Designing an antibody Fv against a Psychrobacter CdiI immunity protein

The surface this binder covers is a patch of helices and loops where acidic side chains lie among tyrosines and leucines. It belongs to a CdiI immunity protein domain-containing protein from Psychrobacter. Every structure and outcome here comes from computation, and none from experiment.

Target sequence: MVSYTEIRHRVLDSFYSYLLDKPQDCNSYESILGYTLYDFETGFSDIEVFIIDFVVYVLCQDFADSQDLAKTLKKSLLERIDYDFAGFIRQIKPGIDDREEFLADLYSMGLISEQRRQG

Starting Fv: VH: QVQLVQSGAEVKKPGSSVKVSCKASGYTSTRYYINWVRQAPGQGLEYLGIISNYTNWTNYNEKFKGRVTITADKSTSTAYMELSSLRSEDTAVYYCAREDPATEDEDTAFSVWGQGTMVTVSS VL: DVVMTQSPLSLPVTLGQPASISCRSSQSLLRRNGNTLLYWFQQRPGQSPRRLIYQVSNRASGVPDRFSGSGSGTDFTLKISRVEAEDVGVYYCMQRIQLPNTFGQGTKLEIK

Structure prediction before any mutation:
């Protein structure tokens, strides 16, 4: 099973690493988030990719210059949710810090209904 | 497995532009990165840039700043590299490269390469 | 940019003998997650590059076991235990720790 909090930590660690040591061609937060996504380009399952995209989508909310990226990620996240949400969520490690927190975060970001959050 | 098929060879005049295509066929993932690399005759490999087919995020080698544009068309599984203001030193074989999701390797970066596109820039 | 330096640039080898190619990077290729992003490619005459080794020492699918990679940090080696005629070509190391990705100059392996 996939851990939401472990993947979230890895994504945040990548993002803040790029903030501390910006690549020479980075001149926007959207560019930094592009580098963050690139760190996770290969070797991840569909549920892992979804979690990575969601965490980056959440990060986009803090930066006005990241709204084009945010729109692209939101569209993809909603398409995946519409496809097979129940089967998707079963792949996430159960518990308050993983599946329950992920559902709460999806709800707070407006991506799922209260009914889907409760299950 | 993924196969990458590139557009055919081109002969261009200095100052013009070239647009090379790279079409993926076979099984492909919904998200991937396409890299562009070139090789001048008798020379080594030189990295041009990258695009995410999914977010259209791009990164270009600073050496080609302002002359290279990489785009992707998700509906046709095709990426494009356009190089403008061509010079004779841009004569090279241009390659695209990406992951093949069918491989068992844990890291799939650069696991599939296109056949290459010869671009000749001459008067 | 990360500079990748190969040696030797020309490597004549007798069939059946071992070959060794060195690659050195201007900075560490170790990512914080523990992966070292160093790759080896083979380019046979007239062909596209082919990935041989990913992340220092992992042979790509379909690559013969006579190819092996080793190293850490900034110093890396590609070894061919017993060179065959089909091994003629140019070998490149590449780093993926930082964009732009960069290649070594290439090592031309030929049979003497």
């Amino acid at each position: 099973m996939v851990s939401y909090t472990e993947i979230r930590h890895r994504v945040l660690d990548s993002f803040y690493s790029y903030l501390l040591d910006k690549p020479q061609d980075c001149n926007s937060y959207e560019s930094i988030l592009g580098y963050t996504l690139y760190d996770f380009e290969t070797g991840f399952s569909d549920i892992e990719v979804f979690i990575i995209d969601f965490v980056v989508y959440v990060l986009c909310q803090d930066f006005a210059d990241s709204q084009d990226l945010a729109k692209t990620l939101k569209k993809s996240l909603l398409e995946r949710i519409d496809y097979d949400f129940a089967g998707f969520i079963r792949q996430i490690k159960p518990g308050i810090d993983d599946r329950e927190e992920f559902l709460a975060d999806l709800y707070s970001m407006g991506l799922i209904s209260e009914q889907r959050r409760q299950g | 497995q993924v196969q990458l098929v590139q557009s055919g060879a081109e002969v261009k005049k200095p100052g013009s532009s070239v647009k090379v295509s790279c079409k993926a066929s076979g099984y492909t993932s919904t998200r991937y990165y396409i890299n562009w690399v070139r090789q001048a005759p008798g020379q080594g490999l030189e990295y041009l840039g990258i695009i995410s087919n999914y977010t259209n995020w791009t990164n270009y080698n600073e050496k080609f700043k302002g002359r290279v544009t990489i785009t992707a068309d998700k509906s046709t599984s095709t990426a494009y590299m356009e190089l403008s203001s061509l010079r004779s030193e841009d004569t090279a074989v241009y390659y695209c490269a990406r992951e093949d999701p069918a491989t068992e390797d844990e890291d799939t970066a650069f696991s599939v390469w296109g056949q290459g596109t010869m671009v000749t820039v001459s008067s | 940019d990360v500079v990748m330096t190969q040696s030797p640039l020309s490597l004549p080898v007798t069939l059946g003998q071992p070959a060794s190619i060195s690659c050195r990077s201007s900075q560490s290729l170790l990512r914080r997650n523990g992966n070292t992003l160093l790759y080896w490619f083979q380019q046979r005459p007239g062909q596209s590059p082919r990935r041989l080794i990913y992340q220092v020492s992992n042979r790509a699918s379909g690559v013969p076991d006579r190819f092996s990679g080793s190293g850490s940090g900034t110093d890396f080696t590609l070894k061919i235990s017993r060179v065959e005629a089909e091994d003629v070509g140019v070998y490149y190391c590449m780093q993926r720790i930082q964009l732009p990705n960069t290649f070594g100059q290439g090592t031309k392996l030929e049979i003497k």

The prefixes H: and L: mark the binder's heavy and light chains, and residues without a prefix are the target's. Numbering runs sequentially along each chain. Each design is made from, and compared with, the current lead, which at first is the starting Fv.

1. Weaker or stronger: the binder with H:R31->T/H:Y33->N? In CDR-H1, H:R31 forms a salt bridge with D53, and H:Y33 rests against Y38 and E41. Prediction: Much weaker. No reliable pose emerges. Losing a charge pair and an aromatic surface together is a likely cause, though their shares cannot be separated.

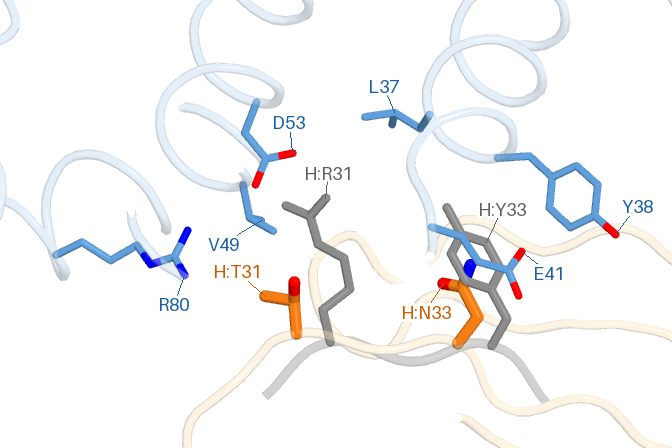
H:R31->T/H:Y33->N near target Y38, E41 and D53, with old side chains gray, new ones orange and target residues blue. These views use one predicted model apiece and draw its polar contacts as dashes; only those that persist from model to model count as bonds in the text.

2. With H:S52->N/H:T55->I, does the binder become less sticky toward the target? In CDR-H2, H:S52 has no lasting contact, while H:T55 leans on L69. Prediction: Yes, less sticky. The complex is too uncertain to show new contacts, but the larger side chains may crowd this loop.

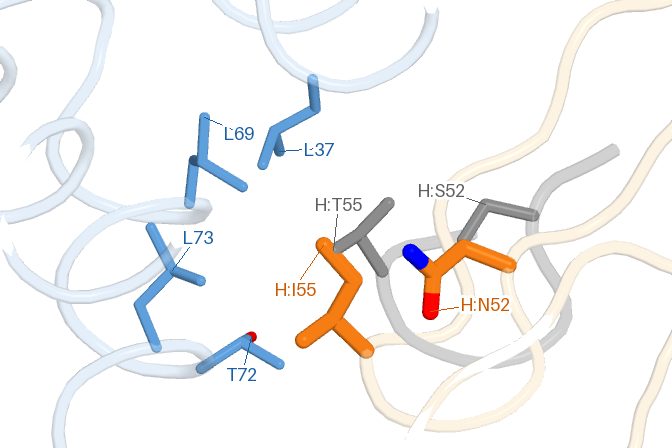
H:S52->N/H:T55->I near target L69, T72 and L73.

3. After L:R32->H/L:L99->Y, how well does this binder bind? L:R32 pairs with D13 and hydrogen-bonds to S17, and L:L99 sits against Y38. Prediction: Probably far less well than before. The Fv finds no convincing placement. Mostly neutral histidine is a poor substitute in a salt bridge, and tyrosine may be too bulky beside Y38.

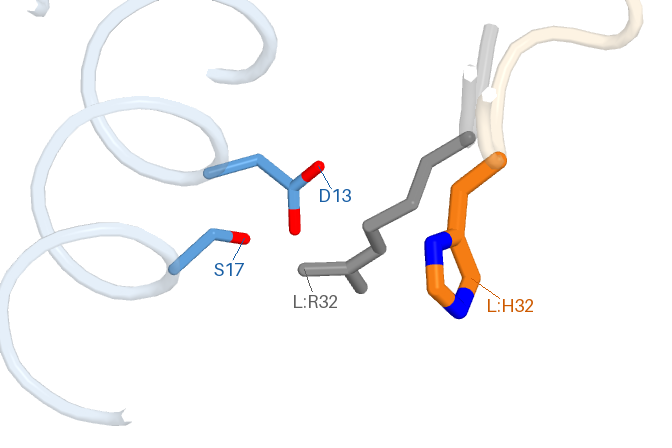
L:R32->H laid onto the earlier design's pose, near target D13 and S17.

4. True or false: H:R31->V/L:L99->Y would boost affinity? These mutations replace the arginine paired with D53 and the leucine against Y38. Prediction: False; affinity falls steeply. Again there is no dependable pose. Valine cannot pair with an acid, and the tyrosine recurs from design 3, so either could be responsible. The starting Fv remains the current lead.

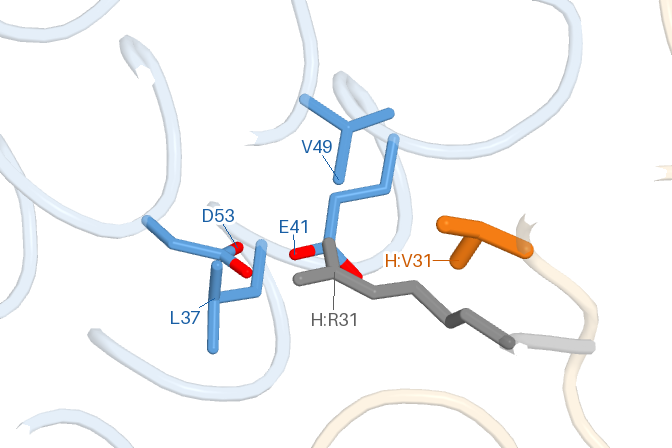
H:R31->V near target E41, V49 and D53.

5. How does H:Y54->F/L:N35->K look for binding? H:Y54 touches S76 and hydrogen-bonds to it, while L:N35 has no regular partner on the target. Prediction: Promising; binding improves. H:F54 settles against T72, L73 and S76, H:R31 gains contact with V49, and L:K35 makes no steady contact. Without its hydroxyl, the ring may fit this partly nonpolar helix face better, although lysine could also help through distant attraction to the acidic target. Both mutations enter the current lead.

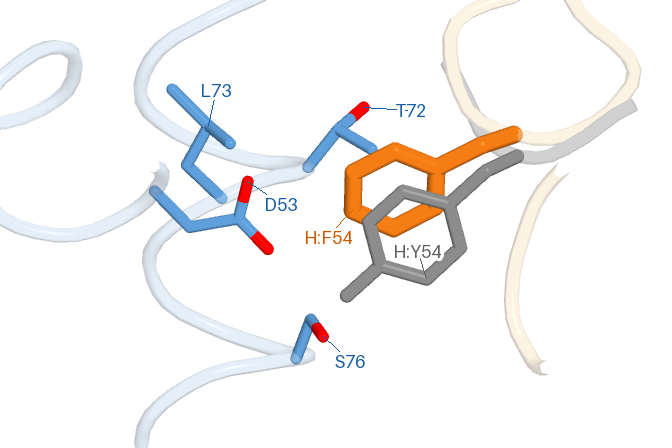
H:Y54->F near target T72, L73 and S76.

6. Does H:N53->L/H:F54->Y leave binding intact? H:N53 has no persistent contact, and H:F54 lies on T72, L73 and S76. Prediction: No, it impairs binding. The tyrosine regains its hydrogen bond to S76 but gives up T72 and L73, and H:L53 finds no partner. New hydrogen bonds from H:R31 to the backbone of L37 and F40 do not compensate. Together with design 5, this suggests that packing is worth more here than a hydroxyl, though neither design isolates the change.

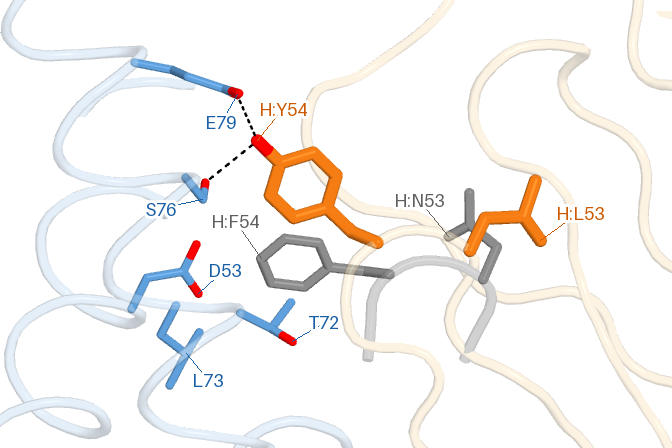
H:N53->L/H:F54->Y near target T72, L73 and S76.

7. Weaker or stronger: the binder with H:E99->Y/L:R31->H? H:E99 only grazes E41 and T42, and L:R31 makes a salt bridge with D39. Prediction: Stronger. The pose shifts. H:Y99 lies against Y38 and hydrogen-bonds to the side chain and backbone of T42, while L:H31 holds D39 through packing and hydrogen bonds. E41 gains a salt bridge from H:R31 and a hydrogen bond from H:Y33, and H:W57 bonds to the S31 backbone. Some contacts lapse, including H:R31 with V49 and H:N59 with Y35. Replacing an acid near E41 plausibly relieves repulsion while adding packing, but the histidine may contribute too. Both mutations are carried forward.

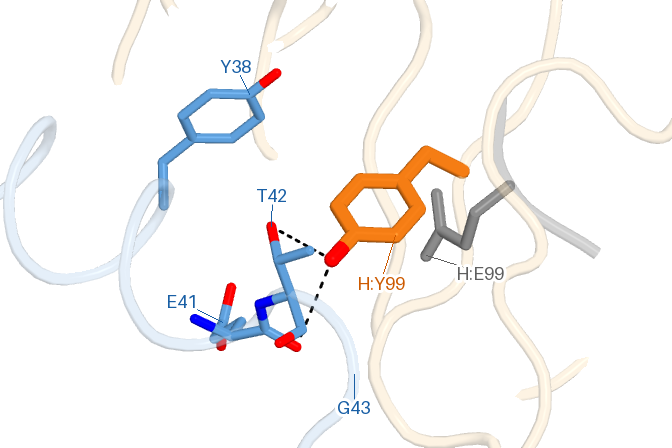
H:E99->Y near target Y38, E41 and T42.

8. With L:L99->I/L:P100->L, does the binder become less sticky? In CDR-L3, L:L99 now touches Y35 and Y38, and L:P100 meets Q24. Prediction: Yes, far less sticky. L:I99 still reaches both tyrosines, but L:L100 loses Q24 and H:W57 no longer packs against S31, even as H:N59 recovers its bond to Y35. Proline may be holding the loop in a useful shape.

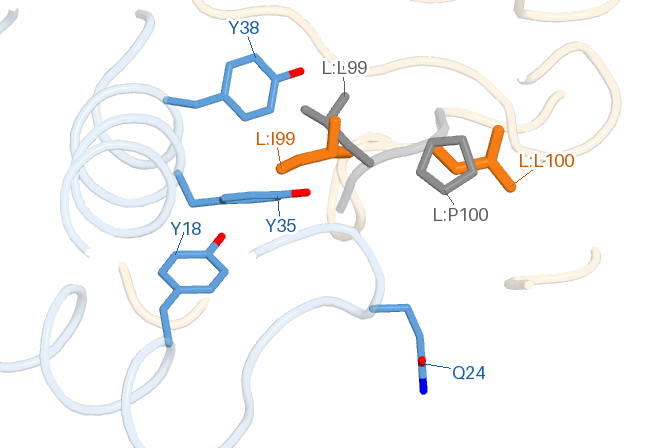
L:L99->I/L:P100->L near target Q24, Y35 and Y38.

9. After H:W57->L/L:R96->G, how well does this binder bind? H:W57 spreads over S31, G34, Y35 and Y38 and bonds to the S31 backbone, while L:R96 hydrogen-bonds to T42. Prediction: Probably much less well. No trustworthy pose remains. Glycine at target position 34 leaves room for a broad ring on the helix, a space leucine probably fills poorly. Removing the arginine may also loosen CDR-L3.

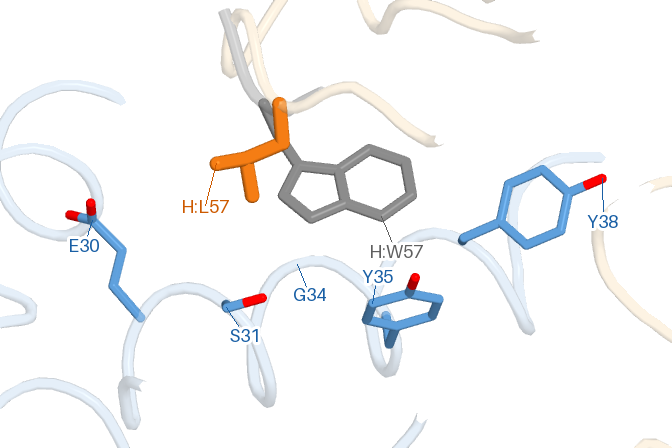
H:W57->L near target S31, G34, Y35 and Y38.

10. True or false: L:L99->V/L:P100->I would raise affinity? At stake are leucine's contacts with Y35 and Y38 and proline's with Q24. Prediction: False; affinity drops sharply. L:V99 keeps both tyrosines, but L:I100 leaves Q24 and the pose moves. Despite new hydrogen bonds to D25, Y35 and the G43 backbone, E41 loses its polar links to H:R31 and H:Y33. A change in one loop seems able to disturb the other chain's grip.

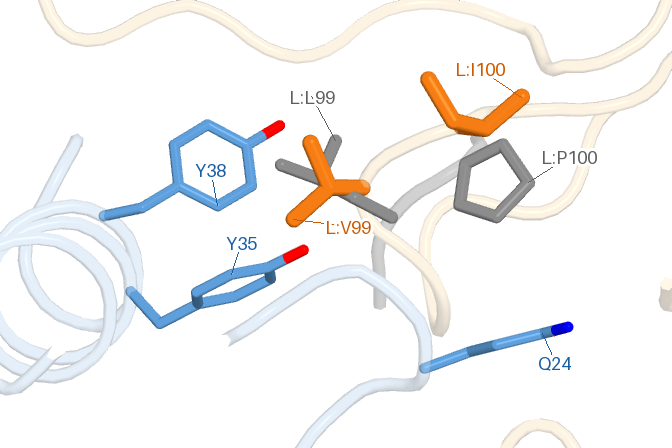
L:L99->V/L:P100->I near target Q24, Y35 and Y38.

11. How does H:W57->I/H:E104->Q look for binding? H:W57 covers the helix from S31 to Y38, whereas H:E104 just brushes F44 and S45. Prediction: Poor; binding deteriorates greatly. H:I57 touches only G34 and L69. H:Q104 now rests on F44 and S45, and contacts appear elsewhere with Y35, E41 and T42, but these apparently cannot replace tryptophan's broad face and backbone bond.

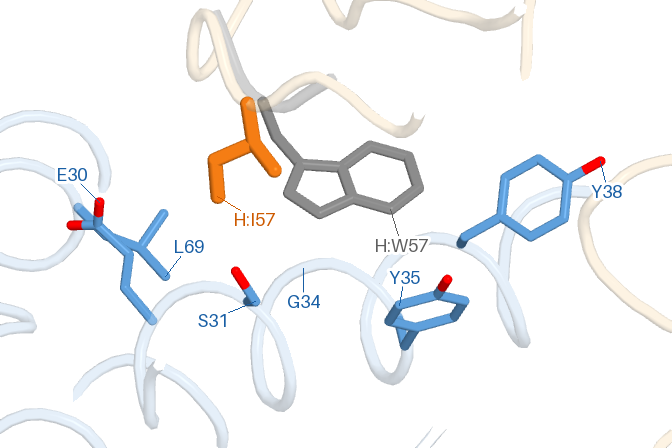
H:W57->I near target G34, Y35, Y38 and L69.

12. Does H:Y99->W/L:P100->I leave binding intact? H:Y99 contacts Y38 and hydrogen-bonds to T42, and L:P100 touches Q24. Prediction: No, it severely impairs binding. H:W99 lies on E41 and T42 without those hydrogen bonds, and L:I100 has no stable contact. The missing hydroxyl may matter, but the same proline mutation appears in design 10, so tryptophan need not be the cause.

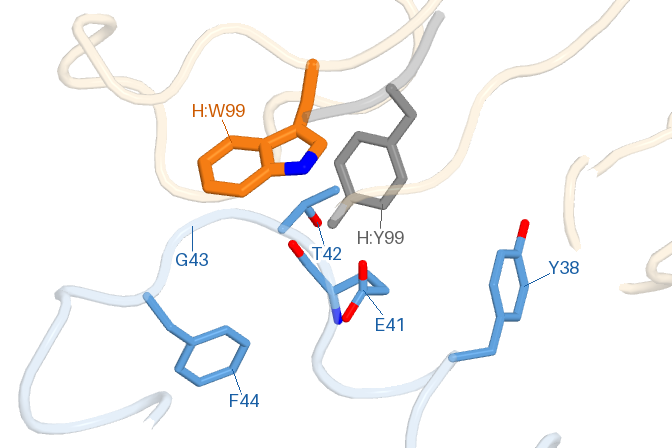
H:Y99->W near target Y38, E41 and T42.

13. Weaker or stronger: the binder with H:F54->I/H:T55->G? H:F54 covers T72, L73 and S76, and H:T55 touches L69. Prediction: Neither. H:I54 retains T72 and L73, and the backbone of H:G55 hydrogen-bonds to T72, perhaps offsetting the lost packing. The current lead remains design 7.

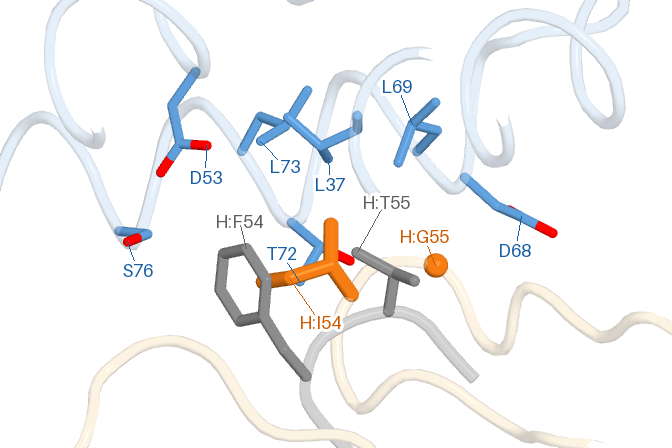
H:F54->I/H:T55->G near target L69, T72, L73 and S76.

14. With L:R32->Y/L:P100->R, does the binder become less sticky? In the current lead, L:R32 pairs with D39, touches S14 and hydrogen-bonds to S14 and Y18, while L:P100 lies against Q24. Prediction: Yes, less sticky. L:Y32 bonds to D39 and rests on D39 and F40. L:R100 keeps Q24, adding a hydrogen bond to it and a salt bridge with D25. These attractive contacts presumably fail to repay the loss of the D39 charge pair or of proline's rigidity.

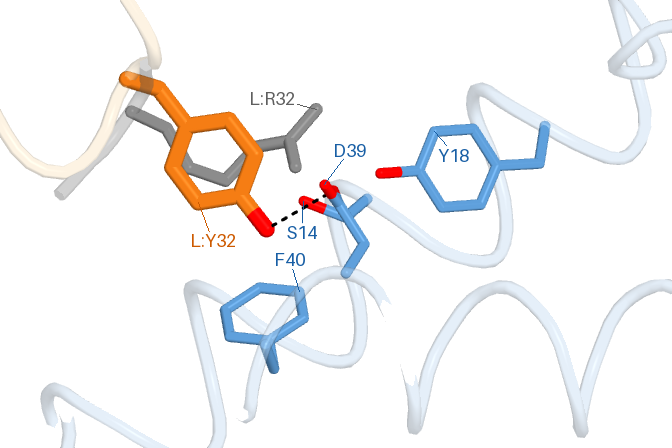
L:R32->Y near target S14, Y18, D39 and F40.

15. After H:W57->Y/H:N59->F, how well does this binder bind? H:W57 spans S31, G34, Y35 and Y38, and H:N59 bonds to the Q24 backbone. Prediction: Probably far less well. H:Y57 reaches only G34 and Y35, H:F59 trades the hydrogen bond for packing against Q24 and D25, and L:R32 stops packing against S14. Even another aromatic ring seems an incomplete stand-in for tryptophan, although the phenylalanine may share the blame.

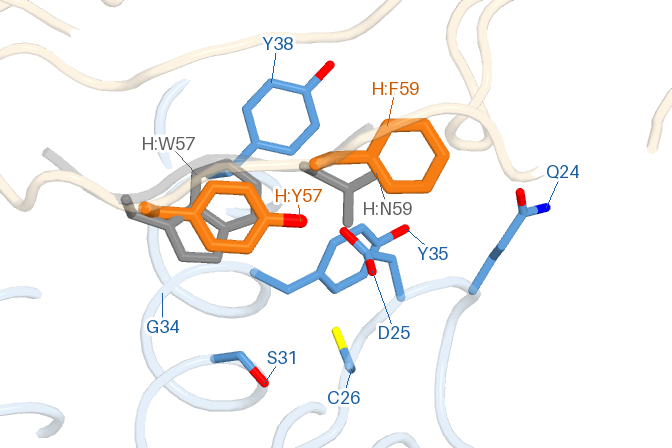
H:W57->Y/H:N59->F near target Q24, D25, G34 and Y35.

16. True or false: H:A102->Y/L:Q98->M would boost affinity? H:A102 makes no sustained contact, and L:Q98 only skims Y35. Prediction: True, affinity goes up. H:Y102 lies against E41 and V49 and hydrogen-bonds to E41, which H:Y33 releases. L:M98 still hardly meets Y35. The tyrosine's longer reach is the likelier explanation, though it is not tested alone. Both mutations join the current lead.

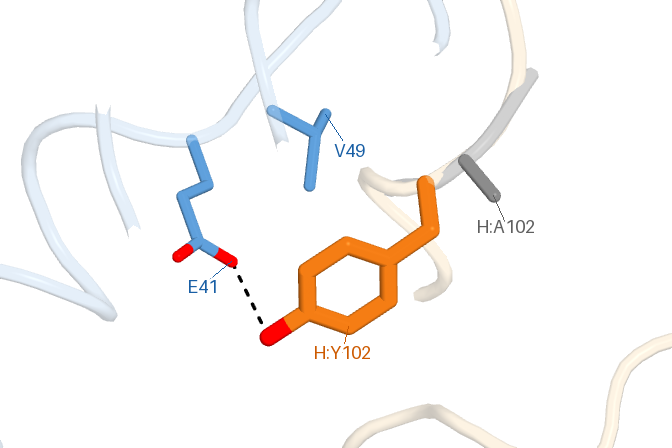
H:A102->Y near target E41 and V49.

Design 16 is the best overall, with a confidently modelled interface and predicted binding far better than that of the starting Fv. It carries H:Y54->F/H:E99->Y/H:A102->Y/L:R31->H/L:N35->K/L:Q98->M.

Final Fv: VH: QVQLVQSGAEVKKPGSSVKVSCKASGYTSTRYYINWVRQAPGQGLEYLGIISNFTNWTNYNEKFKGRVTITADKSTSTAYMELSSLRSEDTAVYYCARYDPYTEDEDTAFSVWGQGTMVTVSS VL: DVVMTQSPLSLPVTLGQPASISCRSSQSLLHRNGKTLLYWFQQRPGQSPRRLIYQVSNRASGVPDRFSGSGSGTDFTLKISRVEAEDVGVYYCMQRIMLPNTFGQGTKLEIK

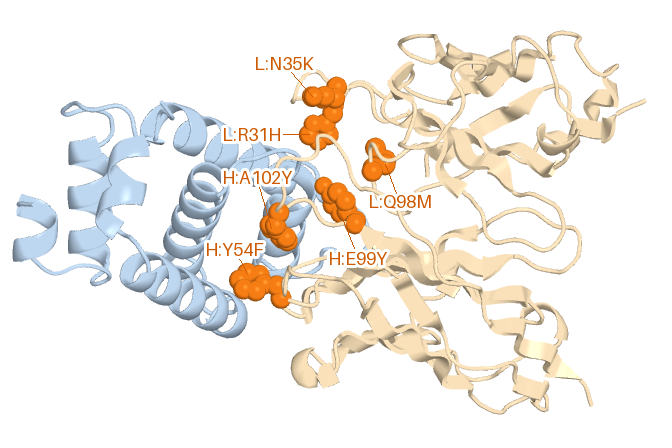
The whole final complex, with the target pale blue, the binder pale orange and side chains that differ from the start as orange spheres.

So what does this target want from a binder? Because the mutations come in pairs, each position's role is an inference. At the center, the predictions favor aromatic and nonpolar cover for G34, Y35 and Y38. H:W57 spans all three, while H:Y33, H:I50, H:Y99 and L:L99 gather around Y38. Nearby, T72 and L73 suit a nonpolar side chain such as H:F54, with isoleucine tolerated alongside a neighboring glycine.

For the target's acids, the predictions favor positive charges and hydrogen-bond donors: H:R31 for E41 and D53, H:Y102 for E41, and L:H31 for D39. At the edges, L:R32 meets S14 and S17, L:P100 and H:N59 meet Q24, and the framework residues H:Y60, H:E62 and H:K65 engage the Q24 and D25 loop.

The predictions argue against shrinking H:W57, replacing L:L99 and L:P100, removing the charge of H:R31 or L:R32, and having an acid in place of H:Y99 near E41. They favor adding contacts from underused positions while keeping this core intact.